Mutations in a minibinder against a membrane-bound inhibitor of C-type lysozyme

The target is the membrane-bound inhibitor of C-type lysozyme from Aurantimonadaceae.

Target sequence: MRRLYFRRWTPVRCLSVVGAMLVAIGGTPHAHSETVSLDLDGPVDRQSVAYECRASADAQPTSLSVEYLNMPTNNLAILPVEGSPRLFVSTLSASGAKYVSGEWVWWTKGPRGDLYSERRKESSETTVCRVTR

Starting binder sequence: MNELEFFEKNAEELQRRIRERGKGTAEAVARNFFRENGKSFDDFLRKLKEEAEKGRGKELIEKLANVFYEAGVYESYEEALEYVLEEIEEAQ

Computed backbone of the complex, before any changes:
């Protein structure tokens, strides 16, 4: 997964030439994304799943794309939380599949996924998601 | 061969694939398995819904629930059946 680069200055090096143009390349700051290589046993099965999510019963639906990386002994999920991609790692669960990333839990059962914070349980609602077509 | 017949003949293989590839991706595994064989899981669910509306298809619904249960997706068969029925009801 990659993000694009920012632009940088290119100073003008030409001297007094008739019609010389100064080129100022202004860039906007961008968050850098990096590719990380993980030395884990493969093969890697990569699957993207699209969900429709509601942050509460009355909320408008939003789209969520989750990328799953499944390996013989490692199972990961990548999904945005609060506007930023987070890496989730599988953990023990009796039913479905539970993934964790810091305070965040992504818990799937068939077509359903629930996203919630362990730190904010009493002050925030679970985002309820379902797989779309 | 239609999606209902395909599933009926290949349910054990689907179960094995879900068990091997991870229960958290069971839905994606099912969709890919059908697609790899020129079938559509969405069409399967829709056709199964149509059969259920005519009072048929109980055996295949129960077989699908059993696939997910035996693959470890759900803690009980009853839970698996509940989710399968919900997914079929939502099928278009």
């Amino acid at each position: 997964m990659r993000r694009l680069y920012f632009r940088r200055w290119t100073p003008v090096r030409c001297l007094s030439v008739v019609g010389a143009m100064l080129v100022a390349i202004g860039g906007t700051p961008h968050a850098h994304s990096e590719t990380v290589s993980l030395d884990l046993d493969g093969p890697v099965d990569r699957q993207s799943v699209a969900y429709e999510c509601r942050a509460s019963a009355d909320a408008q639906p939003t789209s969520l794309s989750v990328e799953y990386l499944n390996m013989p002994t490692n199972n990961l999920a990548i999904l945005p939380v609060e506007g930023s991609p987070r890496l989730f790692v599988s953990t023990l669960s009796a039913s479905g599949a539970k993934y964790v990333s810091g305070e965040w839990v992504w818990w799937t059962k068939g077509p359903r996924g629930d996203l919630y914070s362990e730190r904010r349980k009493e002050s925030s609602e679970t985002t309820v998601c379902r797989v779309t077509r | 061969m239609n999606e209902l017949e395909f599933f009926e003949k290949n349910a054990e293989e689907l179960q094995r694939r879900i068990r091997e590839r991870g229960k958290g991706t069971a839905e994606a595994v099912a969709r890919n398995f059908f697609r790899e064989n020129g079938k559509s899981f969405d069409d399967f669910l829709r056709k199964l819904k149509e059969e259920a509306e005519k009072g048929r298809g109980k055996e295949l619904i129960e077989k699908l629930a059993n696939v997910f249960y035996e693959a470890g997706v759900y803690e009980s068969y009853e839970e698996a059946l509940e989710y399968v029925l919900e997914e079929i009801e939502e099928a278009q």

All structures described here are modeled, and every effect on binding is a prediction, not a measurement.

If we make R31M and E75Y in the starting binder, predicted binding goes up sharply. In helix 2, Arg31 only grazes target Val131, whereas Met31 rests against target Arg133, plausibly avoiding repulsion between two arginines. In a loop, Tyr75 retains the packing of Glu75 against target Ala94 and Ser95 and its backbone hydrogen bond to Ser95. Binder Arg21 and Gly24 gain backbone hydrogen bonds to target Gln47 and Thr108, respectively, while binder Tyr74 loses its bond to target Gly110. Neither mutation can be credited alone, and both enter the parent sequence, the best design so far.

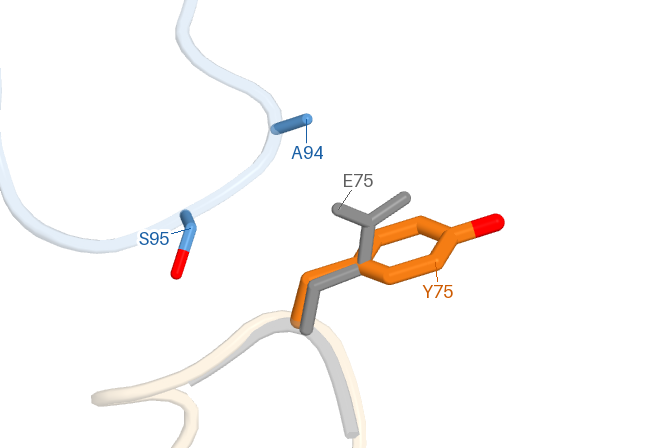
E75Y beside target Ala94 and Ser95, with the old side chain gray, the new one orange and target residues blue. Throughout, dashed lines are the polar contacts of just the one model drawn; the text goes by what most predictions agree on, which may be fewer bonds.

Per the model, binding after E27D and E87Q moves far downward relative to the parent sequence. Binder Glu27 (helix 2) and Glu87 (helix 5) both form salt bridges with target Arg133, and Glu27 also lies against target Pro111 and Val131. The mutant has no reliable placement. A shorter side chain at 27 and a neutral one at 87 may together weaken this patch, and the pair is discarded.

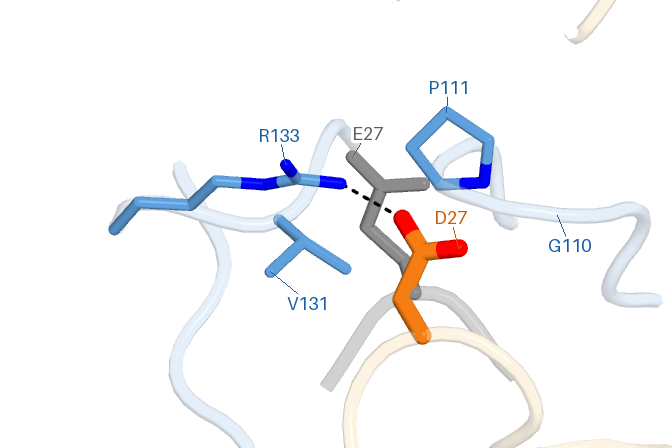
E27D near target Gly110, Pro111, Val131 and Arg133.

If we introduce G24M, we see much looser predicted binding. The backbone of binder loop residue Gly24 hydrogen bonds to target Thr108, and the methionine design cannot be docked with confidence. There is probably little room for a side chain here, and glycine stays.

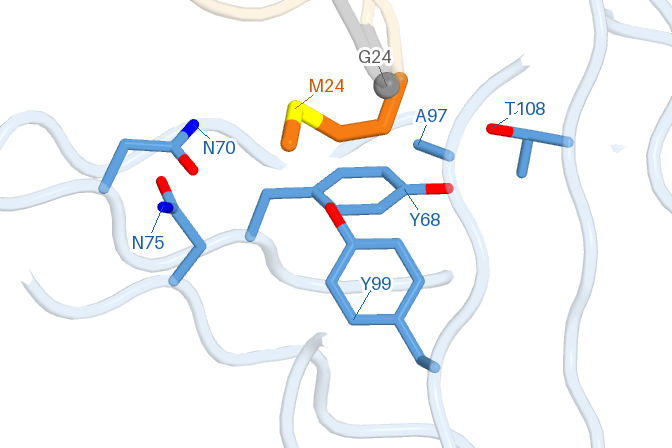
G24M among target Tyr68, Asn70, Asn75, Ala97, Tyr99 and Thr108.

When G24E and E79M are introduced into the parent sequence, modeled binding is greatly weakened. Binder Glu79, in helix 5, makes a hydrogen bond to target Ser95 and a salt bridge with target Lys109, which methionine is ill suited to replace. Glutamate at 24 may also crowd the loop. No dependable complex emerges, either mutation could be responsible, and neither is kept.

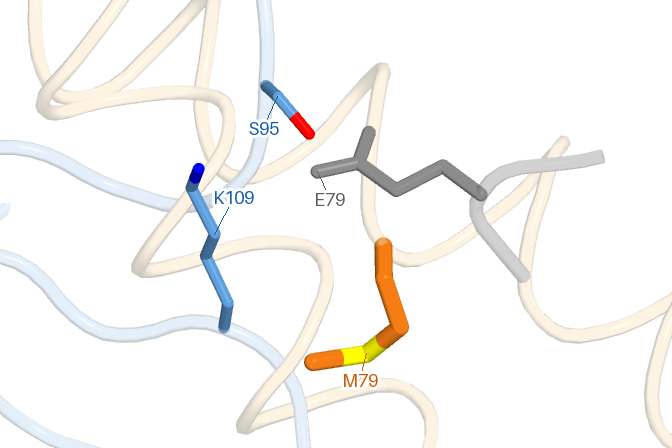
E79M laid onto the earlier design's pose, beside target Ser95 and Lys109.

Under E27Q and A28S, the computed affinity moves upward. In helix 2, Gln27 gives up the salt bridge with target Arg133 but keeps its packing against target Pro111 and Val131 and adds Gly110, suggesting that reach matters more than charge here. Binder Ser28 sits against target Val49, as the alanine does. Binder Thr25 now also meets Val49, Tyr83 shifts from target Lys109 to Pro111, Glu87 pairs with target Arg130, and Glu79 loses its salt bridge. Both mutations are carried forward, with their separate effects unresolved.

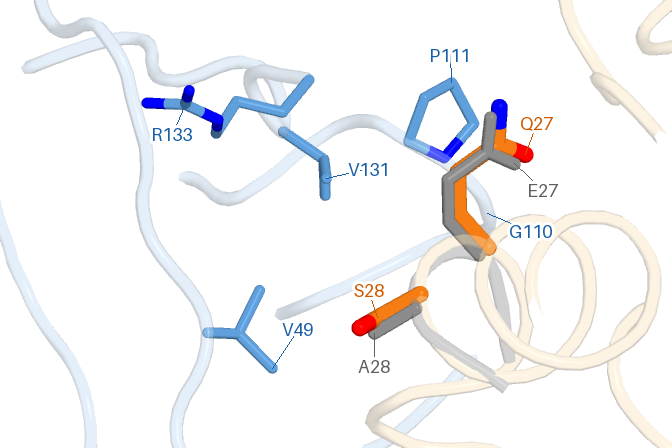
E27Q and A28S with target Val49, Gly110, Pro111, Val131 and Arg133.

If we make V73F, predicted binding goes down steeply. Binder loop residue Val73 forms a main-chain hydrogen bond with the backbone of target Gly96, and the mutant finds no convincing bound position. An aromatic ring may be too bulky for so close an approach, and valine is retained.

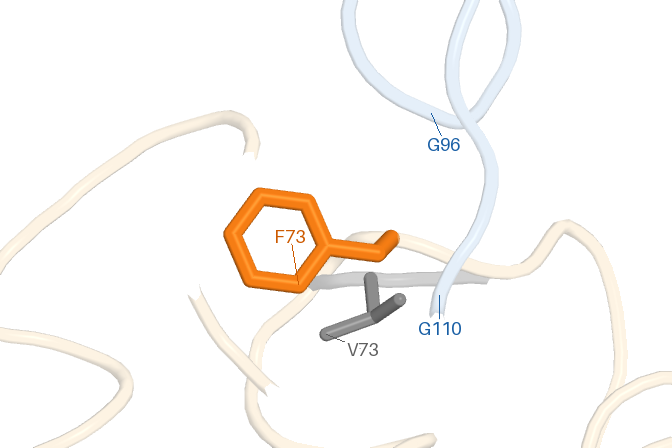
V73F near target Gly96 and Gly110.

Per the model, binding after E87L and E90I falls far below that of the parent sequence. In helix 5, Glu87 forms a salt bridge with target Arg130, which Glu90 only brushes. Two hydrophobic replacements probably suit this charged neighbor poorly, although the mutant's placement is too uncertain to show it. Both are dropped.

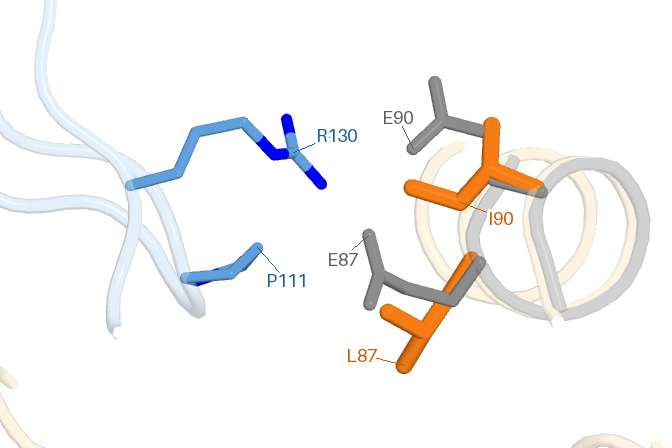
E87L and E90I laid onto the earlier design's pose, near target Pro111 and Arg130.

If we introduce G22A, the expected result is far looser binding. Binder Gly22 makes only marginal contact with target Asn70, so its contacts do not explain why the alanine design lacks a well-defined complex. The loop may need a backbone conformation that favors glycine, which is kept.

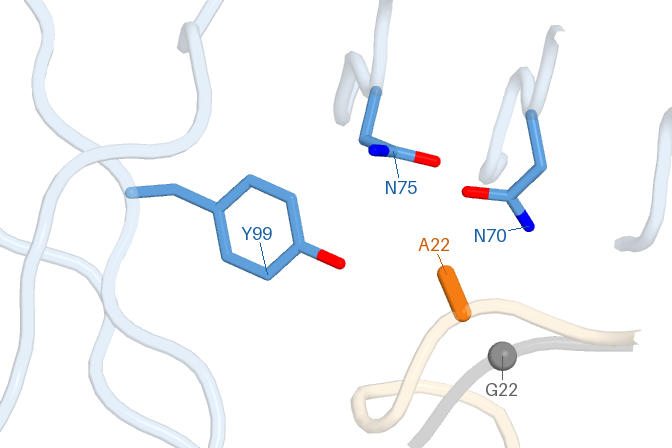
G22A near target Asn70, Asn75 and Tyr99.

When E87T is introduced into the parent sequence, predicted binding is severely weakened. The salt bridge to target Arg130 disappears, and binder Thr87 scarcely reaches target Pro111, although binder Glu79 regains its pairing with target Lys109. Short, beta-branched threonine may suit both the gap and the helix poorly. The mutation is not adopted.

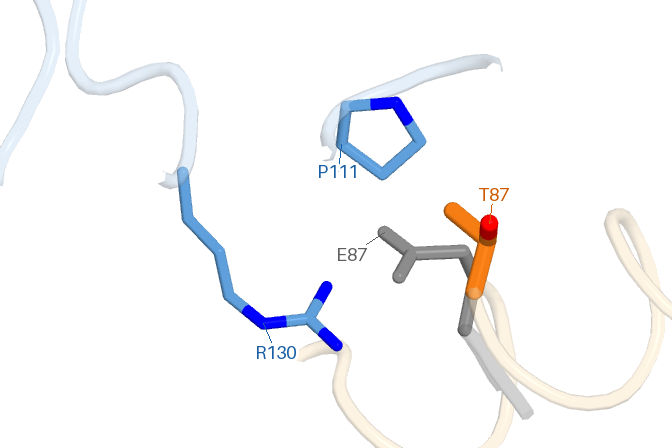
E87T with target Pro111 and Arg130.

Under R21N and K23A, the modeled affinity moves sharply downward. Binder Arg21, in helix 1, forms a salt bridge with target Asp45, lies along target Gln47 and makes backbone hydrogen bonds to Gln47 and Asn70. In the adjoining loop, Lys23 contacts target Gly96 and Ala97 and hydrogen bonds to the Gly96 backbone. Shortening both side chains presumably removes much of this hold, and no trustworthy complex results. The parent sequence stands.

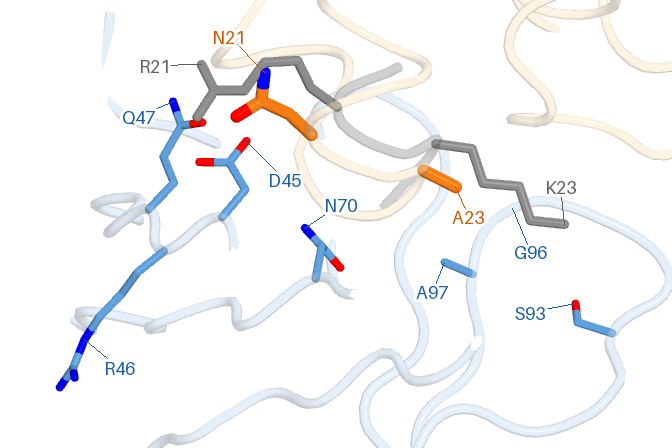
R21N and K23A with target residues including Asp45, Gln47, Asn70, Gly96 and Ala97.

If we make E79L and E90Y, computed binding goes down by a wide margin. Leucine cannot reproduce the hydrogen bond from binder Glu79 to target Ser95, and tyrosine adds bulk where binder Glu90 lightly touches target Arg130. With the bound arrangement unresolved, the loss cannot be assigned to either helix 5 mutation, and both are set aside.

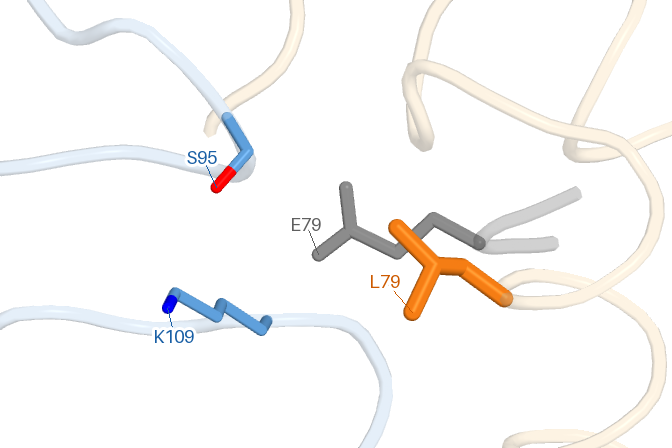
E79L beside target Ser95 and Lys109.

Per the model, binding after T25A moves strongly downward. Binder loop residue Thr25 hydrogen bonds to target Gln47 and nestles against Gln47, Val49 and Tyr68, whereas alanine keeps only the Tyr68 contact. Binder Arg21 also loses its contacts with target Gln47, and Lys23 its packing against target Gly96. The threonine hydroxyl and methyl groups thus appear to seat the whole loop, and Thr25 remains.

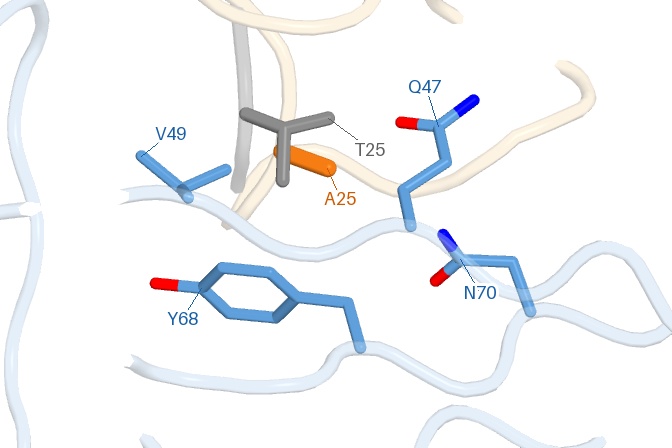
T25A among target Gln47, Val49, Tyr68 and Asn70.

If we introduce R21T, the prediction is much looser binding. Binder Thr21 only skims target Asp45, Gln47, Asn70 and Asn75, without the salt bridge or backbone hydrogen bonds of arginine. Binder Thr25 and Ser28 find new hydrogen bonds but leave target Val49. This single mutation suggests that the site needs a long, positive side chain, and arginine is kept.

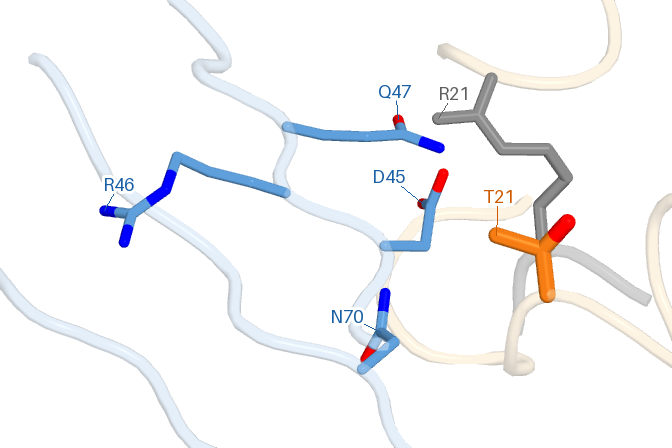
R21T with target Asp45, Arg46, Gln47 and Asn70.

When E87Q is introduced alone into the parent sequence, predicted binding is improved. Binder Gln87 settles against target Pro111, while binder Glu86 takes over the salt bridge with target Arg130 and Tyr83 regains contact with target Lys109. Unlike threonine, glutamine preserves the length of glutamate, which may permit this exchange. The earlier loss with E87Q therefore probably reflects E27D or the different background. Gln87 is carried forward.

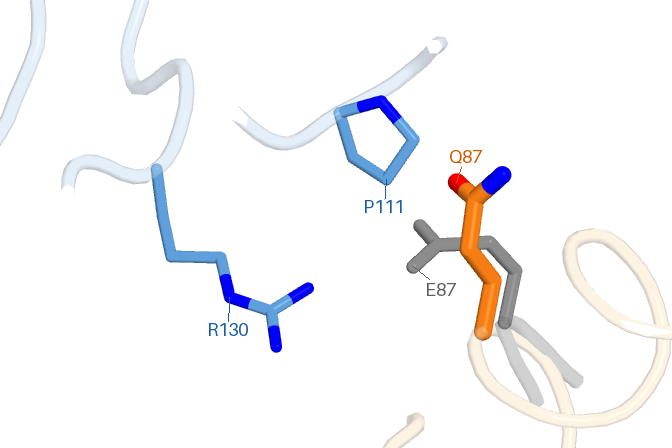
E87Q with target Pro111 and Arg130.

Under S28D and Y75I, the expected affinity moves far downward. Binder Ser28 touches target Val49 and hydrogen bonds to the backbone of target Arg133, while binder Tyr75 covers target Ala94 and Ser95. The mutant cannot be placed reliably. A charge beside valine or the loss of the flat ring could be the cause, and neither mutation is retained.

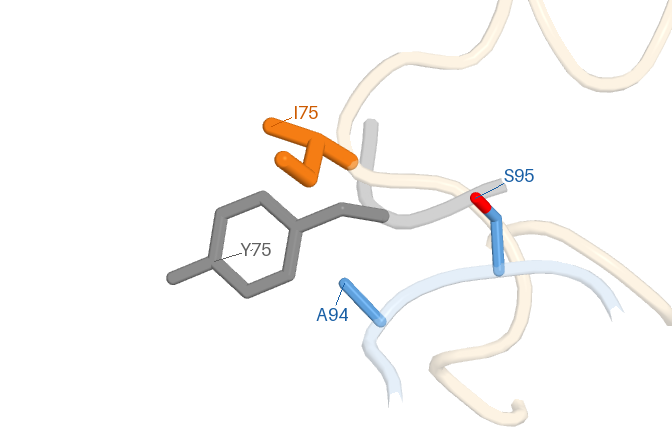
Y75I beside target Ala94 and Ser95.

If we make Q27H and Q87V, modeled binding goes down greatly. Like the glutamines, binder His27 lies against target Gly110, Pro111 and Val131, and Val87 against Pro111, so local contacts do not explain the loss. Farther away, binder Lys23 moves from target Gly96 toward Asn70 and Asn75, and Arg21 loses its backbone bond to Asn70, which may indicate a less favorably seated loop. The pair is rejected.

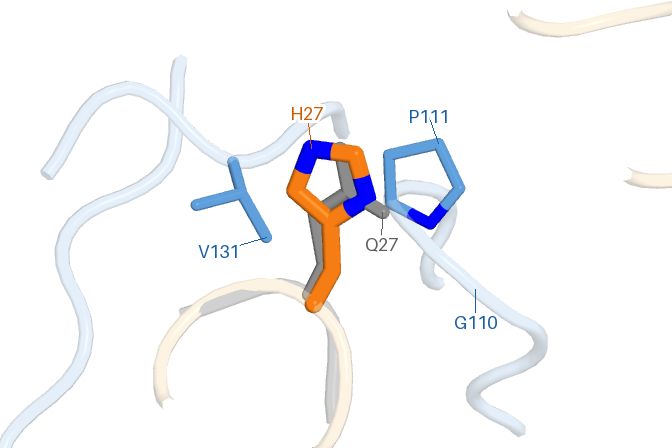
Q27H with target Gly110, Pro111 and Val131.

The best design overall carries E27Q, A28S, R31M, E75Y and E87Q. Its interface is modeled with confidence, and its predicted binding is far stronger than that of the starting binder.

Final binder sequence: MNELEFFEKNAEELQRRIRERGKGTAQSVAMNFFRENGKSFDDFLRKLKEEAEKGRGKELIEKLANVFYEAGVYYSYEEALEYVLEQIEEAQ

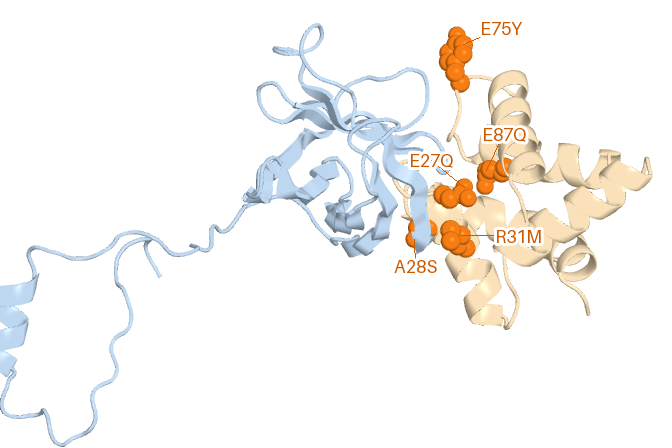
The final complex, with the target pale blue, the binder pale orange and side chains that differ from the start as orange spheres.

The predictions favor a binder anchored by residues 21 to 25: arginine at 21 for target Asp45, glycines at 22 and 24, and threonine at 25 for target Gln47, Val49 and Tyr68. Binder Lys23 and a compact Val73 hold target Gly96. At binder position 87, glutamine against target Pro111 is preferred to glutamate or threonine, with binder Glu86 supplying the charge for target Arg130.

On the less direct evidence of paired mutations, the predictions also favor glutamine at 27 against target Pro111 and Val131, a small neutral residue at 28 by target Val49, methionine at 31 by target Arg133, and tyrosine at 75 and glutamate at 79 by target Ser95. They argue against adding side chains at the two loop glycines, shortening residues 21 or 25, placing a bulky ring at 73 and, more tentatively, making the polar contacts of helix 5 hydrophobic.